Student: How does a small protein grip a site that combines an exposed strand edge, which needs hydrogen-bond partners, with greasy side chains that need cover? The target is the NUDIX-family ADP-ribose pyrophosphatase YjhB.

Target sequence: MSVDPRVDPAVSCVFVCHDDAGRVLLARRGAGARDEPGTWDTGAGALEHGESFADAVRREVREEYTAAALDVQTIGVRNILRSGSHWVAVVNAVRVDPAAVAIGEPHKFDELGWFALDALPSPLHSQLPATIELFRAAAR

Starting 64-residue minibinder: MEVIKVFKGKTAEEAVREFLKKFKDSPFPFKPFTAVVLPKGDESQVGSNPEYDDADYLVVVYVD

Predicted starting complex, target first:
Amino acid sequence: MSVDPRVDPAVSCVFVCHDDAGRVLLARRGAGARDEPGTWDTGAGALEHGESFADAVRREVREEYTAAALDVQTIGVRNILRSGSHWVAVVNAVRVDPAAVAIGEPHKFDELGWFALDALPSPLHSQLPATIELFRAAAR
Amino acid sequence: MEVIKVFKGKTAEEAVREFLKKFKDSPFPFKPFTAVVLPKGDESQVGSNPEYDDADYLVVVYVD
């Protein structure tokens, strides 16, 4: 089913979790992932009715990574059109404590890792490079 | 890359929500784009404008 441009897209809050040393947290998408299993990406979750971006991020970071969002900074918006879907991604940089992080949703992700921005893993989810460019720009 | 729209707010979320409100009465664009949230004072990409004086954050929409 093709995406109808006259229908409002879904809104997702994307969270680039990072430590105090500029490393980012990525997860490898498992067999239960909606798309691109085996690729590395950030986390994301749908914005719920009445929820602020920061509240959505705090909820999703707890669910996906078992961690508290210690700081949430909204850094950009991406309009993402894929075959069969249309998402508006509100992208957030999120500071977390690496010691608190674990896989909270093992049906979606099968591995976590902390990566320097110049040493990202492979393969990357198709949308991750643009998300990381927003993160790099905000960190400047 | 060319700037096509700037939205403002006292917080980053407010600026983003002002951007999103523009599509309530019309279809959301059916083309990829990226919009960047900038703190006020990082105006190198948009130039000075007195309309931004009451905002702390801008959302700058770019088109390739």

Tutor: The binder's second strand pairs with target Ile75, Val77 and Asn79, while its first helix covers target Phe53 and Val77. All structures and binding outcomes here are computed, not measured. Each candidate mutates the incumbent, the best binder so far.

Student: Does P29A bind better or worse than the start?

Tutor: Better, by prediction, so it becomes the incumbent. This loop position hydrogen-bonds to target Asn79 through its backbone with either residue. Neighbouring binder Phe30 gains contact with target His86, perhaps because alanine frees the loop.

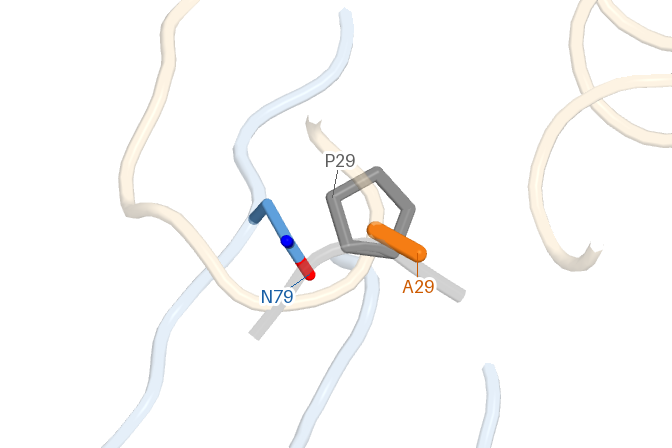
P29A beside target Asn79, with the old side chain gray, the new orange and target residues blue. In every panel, a dashed line is a polar contact in that particular model; some don't hold up in repeat predictions, and the text doesn't count them.

Student: Does A12S/E13Q/F19V undermine the incumbent?

Tutor: Yes, predicted binding weakens. In the first helix, Ser12 adds hydrogen bonds to target Gln73 and Thr74, but Gln13 loses glutamate's bond to the target Phe53 backbone, and Val19 loses contact with target Val77. The blame can't be divided.

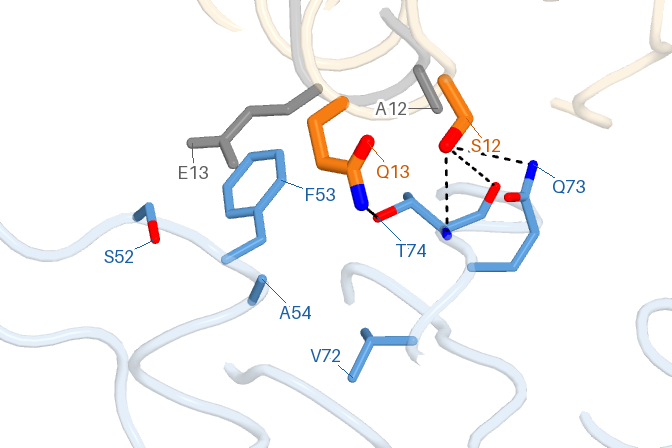
E13Q and A12S near target Phe53, Gln73 and Thr74.

Student: With V16M, does binding drop?

Tutor: Yes, sharply in the prediction, and no reliable complex emerges. Val16 sits on the helix against target Phe53 and Val77, where the longer methionine probably lacks room.

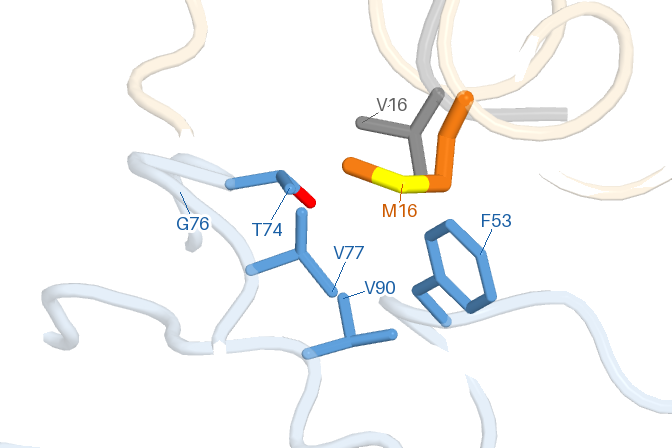
V16M with target Phe53, Val77 and Val90.

Student: Is binding preserved with E13N?

Tutor: No, it's predicted to fall. Asparagine still touches target Phe53 but loses the bond to its backbone and the contact with target Ser52. Being shorter and neutral, it probably can't replace the carboxylate.

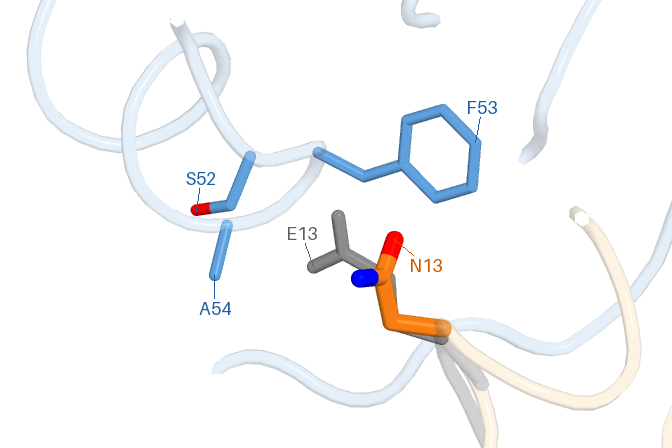
E13N beside target Ser52, Phe53 and Ala54.

Student: Is F23Y/F30N better or worse?

Tutor: Predicted better, and both mutations carry forward. Yet helix position 23 loosens against target Asn79, His86 and Val88, and loop position 30 against target Pro5, Leu81 and His86. Binder Val16 gains target Val90, but the contacts don't really explain the improvement.

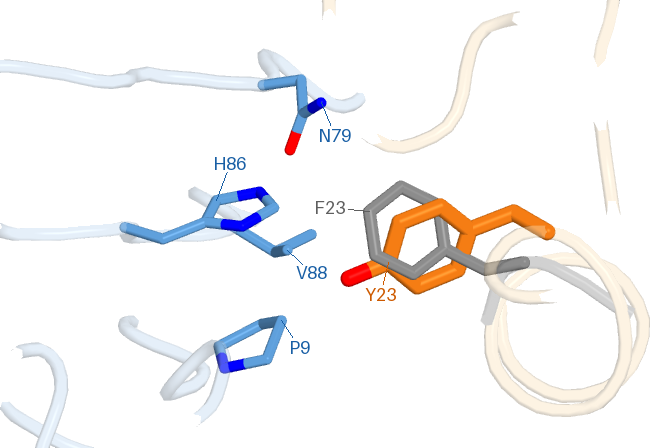
F23Y with target Pro9, Asn79, His86 and Val88.

Student: Does E13N undermine this new incumbent?

Tutor: Yes, modelled binding falls again. The same hydrogen bond and target Ser52 contact vanish, and binder Leu20 reaching target Phe53 doesn't compensate.

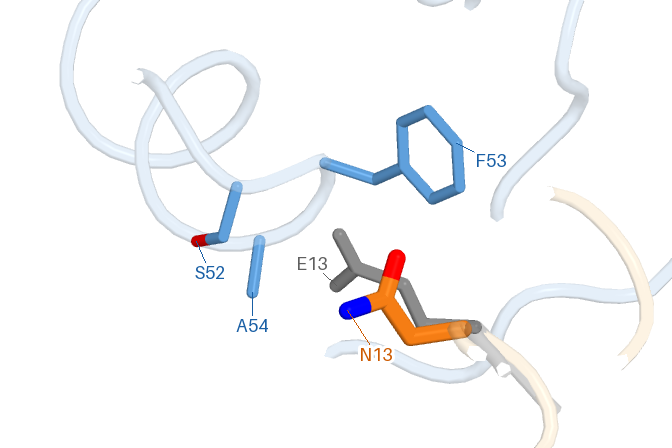
E13N near target Ser52 and Phe53.

Student: Does binding drop with R17I/F19V/K24S?

Tutor: Yes, the predicted drop is large. All three lie in the first helix. Isoleucine keeps touching target Phe53 but can't make arginine's hydrogen bond to the target Glu51 backbone, and Val19 again misses target Val77. Position 24 has no steady contact either way. No single culprit is isolated.

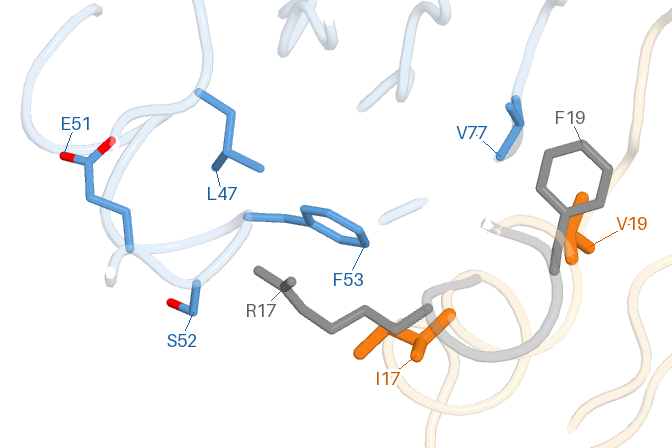
R17I and F19V with target Glu51, Phe53 and Val77.

Student: Is binding preserved with E13W/F33H/A35M?

Tutor: No, it's greatly reduced in the prediction, with no trustworthy placement. Tryptophan removes the helix's carboxylate, while strand positions 33 and 35 normally pair with target Asn79 and Val77. Added bulk could disrupt either region.

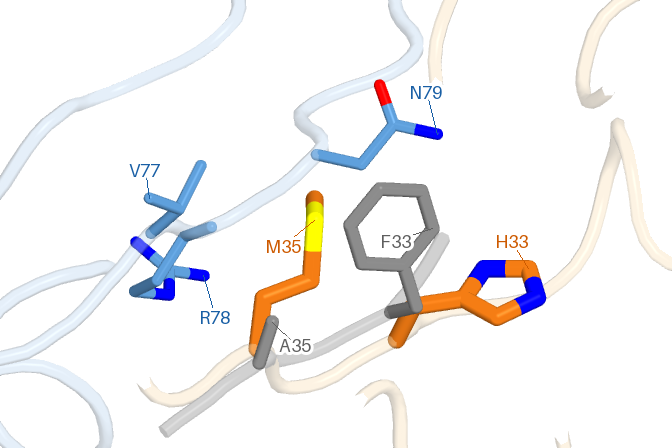
A35M and F33H along target Val77, Arg78 and Asn79.

Student: Would G9N/E13N bind better or worse?

Tutor: Worse, as computed. Loop position 9 makes no steady contact before or after. Asn13 finds a hydrogen bond to target Thr74, which apparently doesn't replace the one lost at target Phe53.

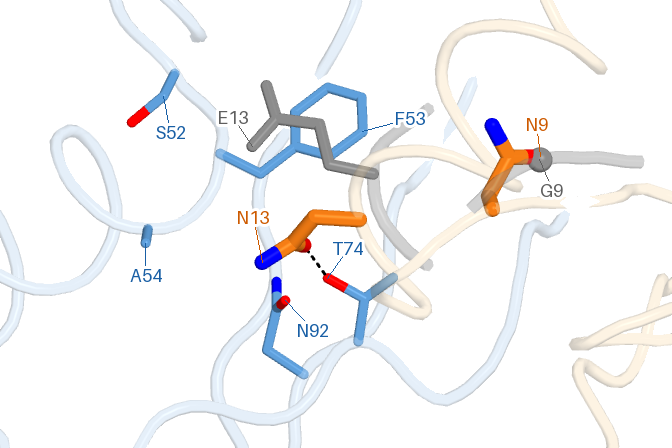
E13N and G9N with target Ser52, Phe53 and Thr74.

Student: Does A35V undermine the interface?

Tutor: Yes, predicted binding declines. Valine keeps the strand's backbone bond to target Val77 and adds packing there, but binder Phe19 loses that residue and binder Val16 loses target Val90. The branched side chain may nudge the helix away.

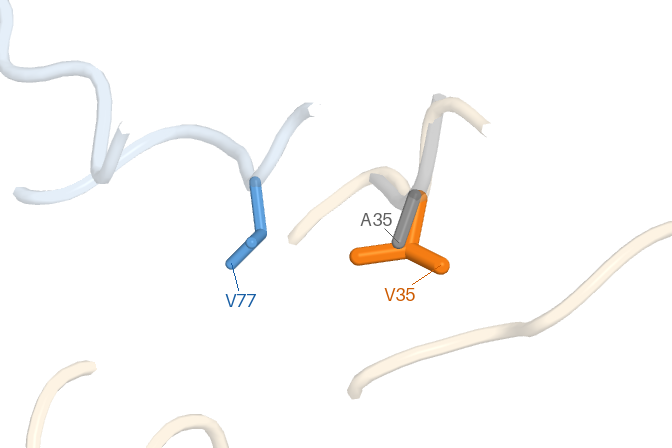
A35V against target Val77.

Student: Does binding drop with G9N alone?

Tutor: No, it's predicted to climb, giving a new incumbent. Asn9 still has no steady contact, so the effect looks indirect. Binder Glu13 gains a bond to the target Ala54 backbone, though packing elsewhere is both gained and lost. This points to E13N as the liability in the earlier pair.

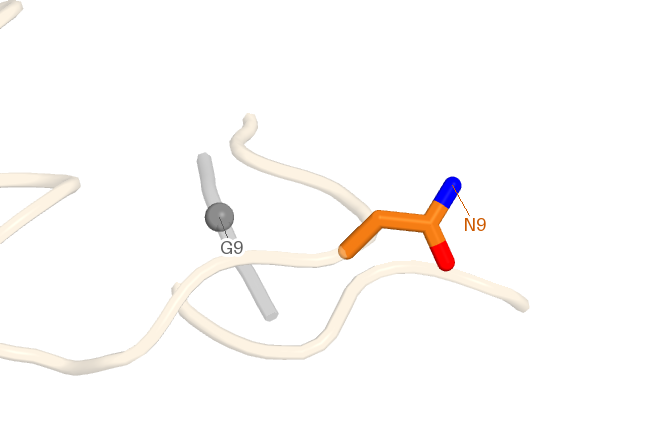
G9N, with the old binder laid onto the new pose and no target residue close enough to draw.

Student: Is binding preserved with V36R?

Tutor: Yes, essentially unchanged in the prediction, so the incumbent stays. Valine on this strand only grazes the target. Arginine reaches target Leu134 and Ala137 but nears target Arg140, where repulsion may cancel the benefit.

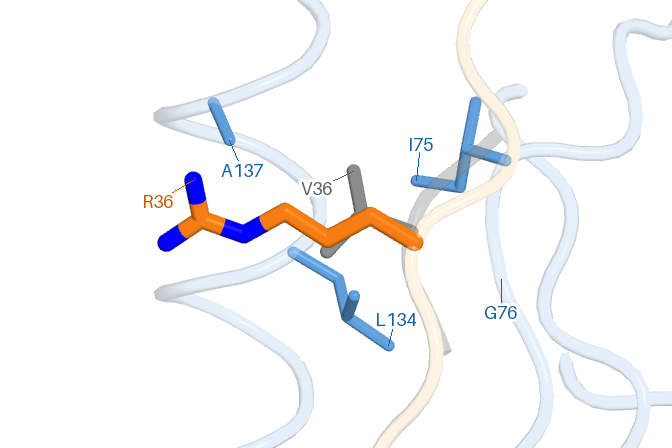
V36R with target Leu134 and Ala137.

Student: Is L20F better or worse?

Tutor: Neither, it's predicted about the same and isn't kept. This helix position extends its contact from target Val77 to Val88 and Val90 as well. The greasy patch seems to accommodate a ring without rewarding it.

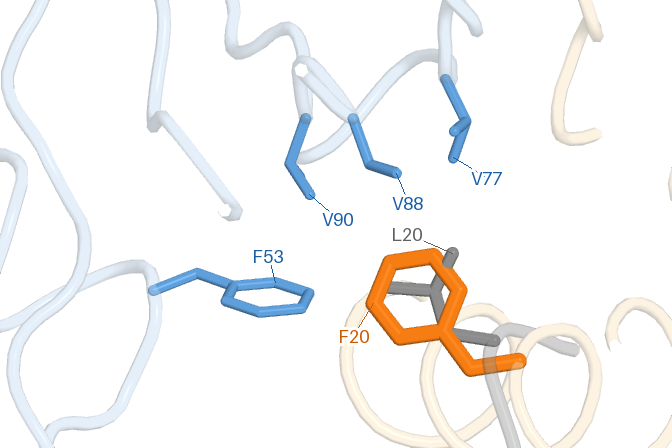
L20F among target Phe53, Val77, Val88 and Val90.

Student: Does K31L undermine anything?

Tutor: No, modelled binding keeps pace, and the incumbent stands. This loop residue bonds to target Asn79 through its backbone, which leucine supplies just as lysine does.

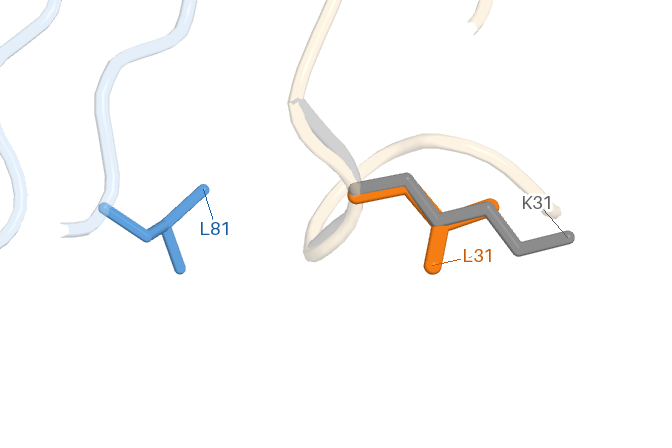
K31L near target Leu81.

Student: Does binding drop with E2R/E13N/V36R?

Tutor: Yes, steeply by prediction. Position 2, on the first strand, has no steady contact either way, and Arg36 touches target Ala137. Asn13 forfeits the bonds to target Phe53 and Ala54, making it the likeliest suspect, though E2R may contribute.

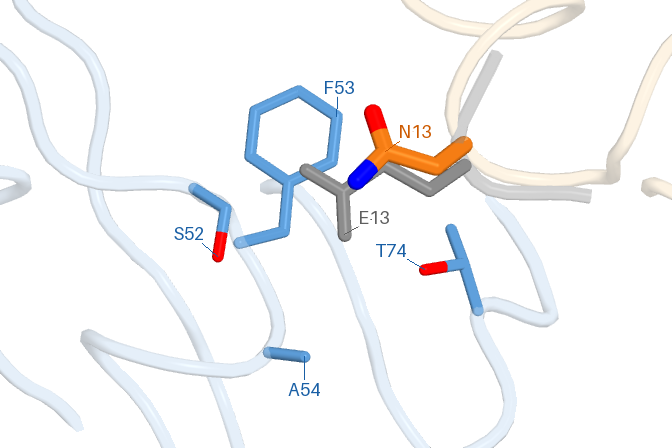
E13N with target Ser52, Phe53, Ala54 and Thr74.

Student: Is binding preserved with K22L/V36R/E43F?

Tutor: Preserved and improved, in the prediction, and all three carry forward. Arg36 now hydrogen-bonds to the target Ala137 backbone, and binder Lys24 gains a salt bridge with target Asp8. Helix positions 22 and 43 have no steady contact before or after. Since V36R alone is neutral, the gain seems to need one or both of its companions.

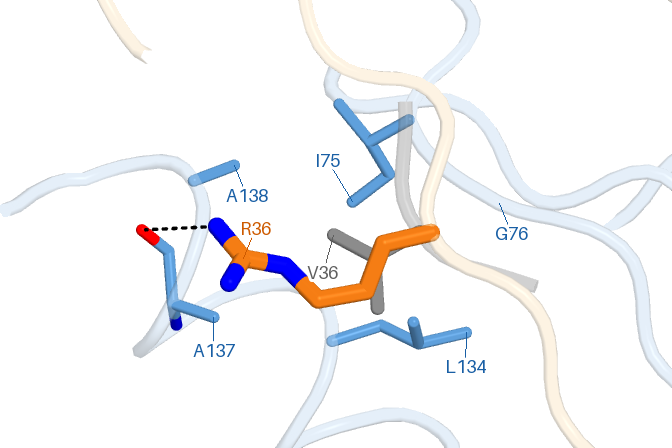
V36R near target Leu134, Ala137 and Ala138.

Student: Is K5Y better or worse?

Tutor: Predicted better, so it's adopted. Neither residue at this first-strand position steadily touches the target. Binder Phe19 regains target Val77 and binder Thr34 hydrogen-bonds to target Arg78, perhaps through a small adjustment of the fold.

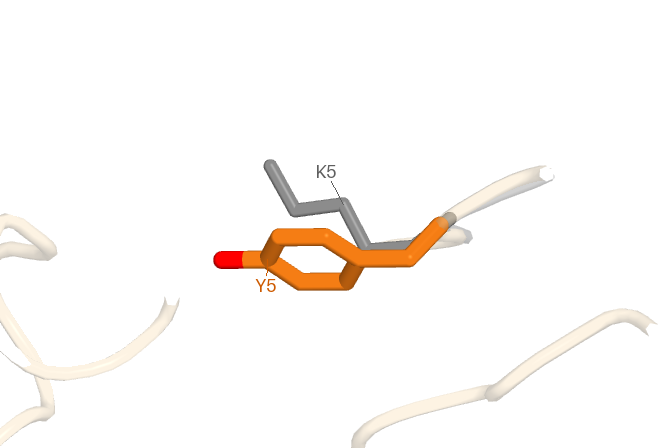
K5Y, with no target residue close enough to draw.

Student: Does N30Y undermine the incumbent?

Tutor: No, predicted binding holds level, and asparagine stays. Where asparagine only brushes target Leu81 and His86, tyrosine lies against target Val3, Pro5 and His86 and bonds to the Pro5 backbone. Extra contact from this loop apparently buys little.

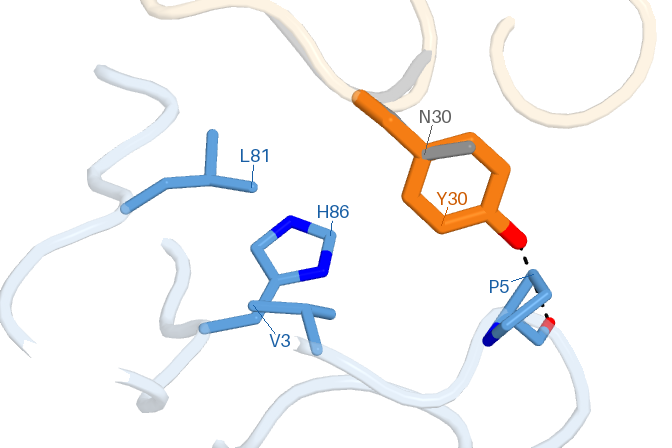
N30Y with target Val3, Pro5, Leu81 and His86.

Student: Which design comes out best overall?

Tutor: The one carrying K5Y/G9N/K22L/F23Y/P29A/F30N/V36R/E43F, predicted to bind far better than the start, with a confidently modelled interface.

Final sequence: MEVIYVFKNKTAEEAVREFLKLYKDSPFANKPFTARVLPKGDFSQVGSNPEYDDADYLVVVYVD

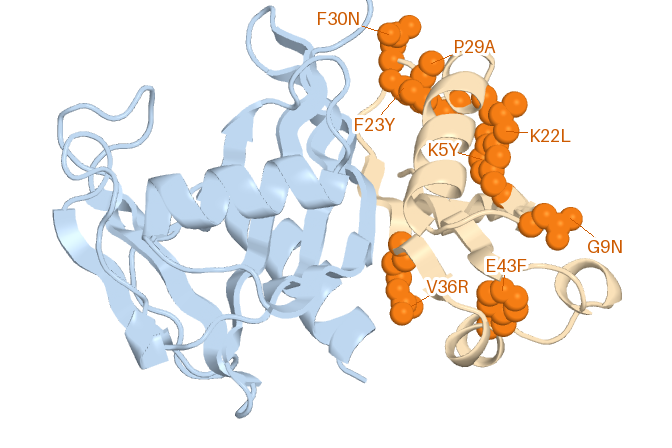
The final complex, target pale blue and binder pale orange, with side chains changed from the start as orange spheres.

Student: So what does this target want from a binder?

Tutor: The predictions favor backbone pairing from binder positions 33, 35 and 37 to target Asn79, Val77 and Ile75, with a small alanine at 35. On the binder's helix, they favor Glu13 bonding to the target Phe53 backbone and a compact Val16 against target Phe53 and Val77. Binder Arg17 and Phe19 look worth keeping, although neither is changed alone.

Binder positions 20, 30 and 31 tolerate alternatives, and Arg36 suits the region around target Ala137 in the right company. Alanine at 29 helps in the predictions, as do Tyr5 and Asn9 away from the contact surface. The predictions argue against shortening Glu13 to asparagine, enlarging positions 16 or 35, or treating more contact as a gain in itself.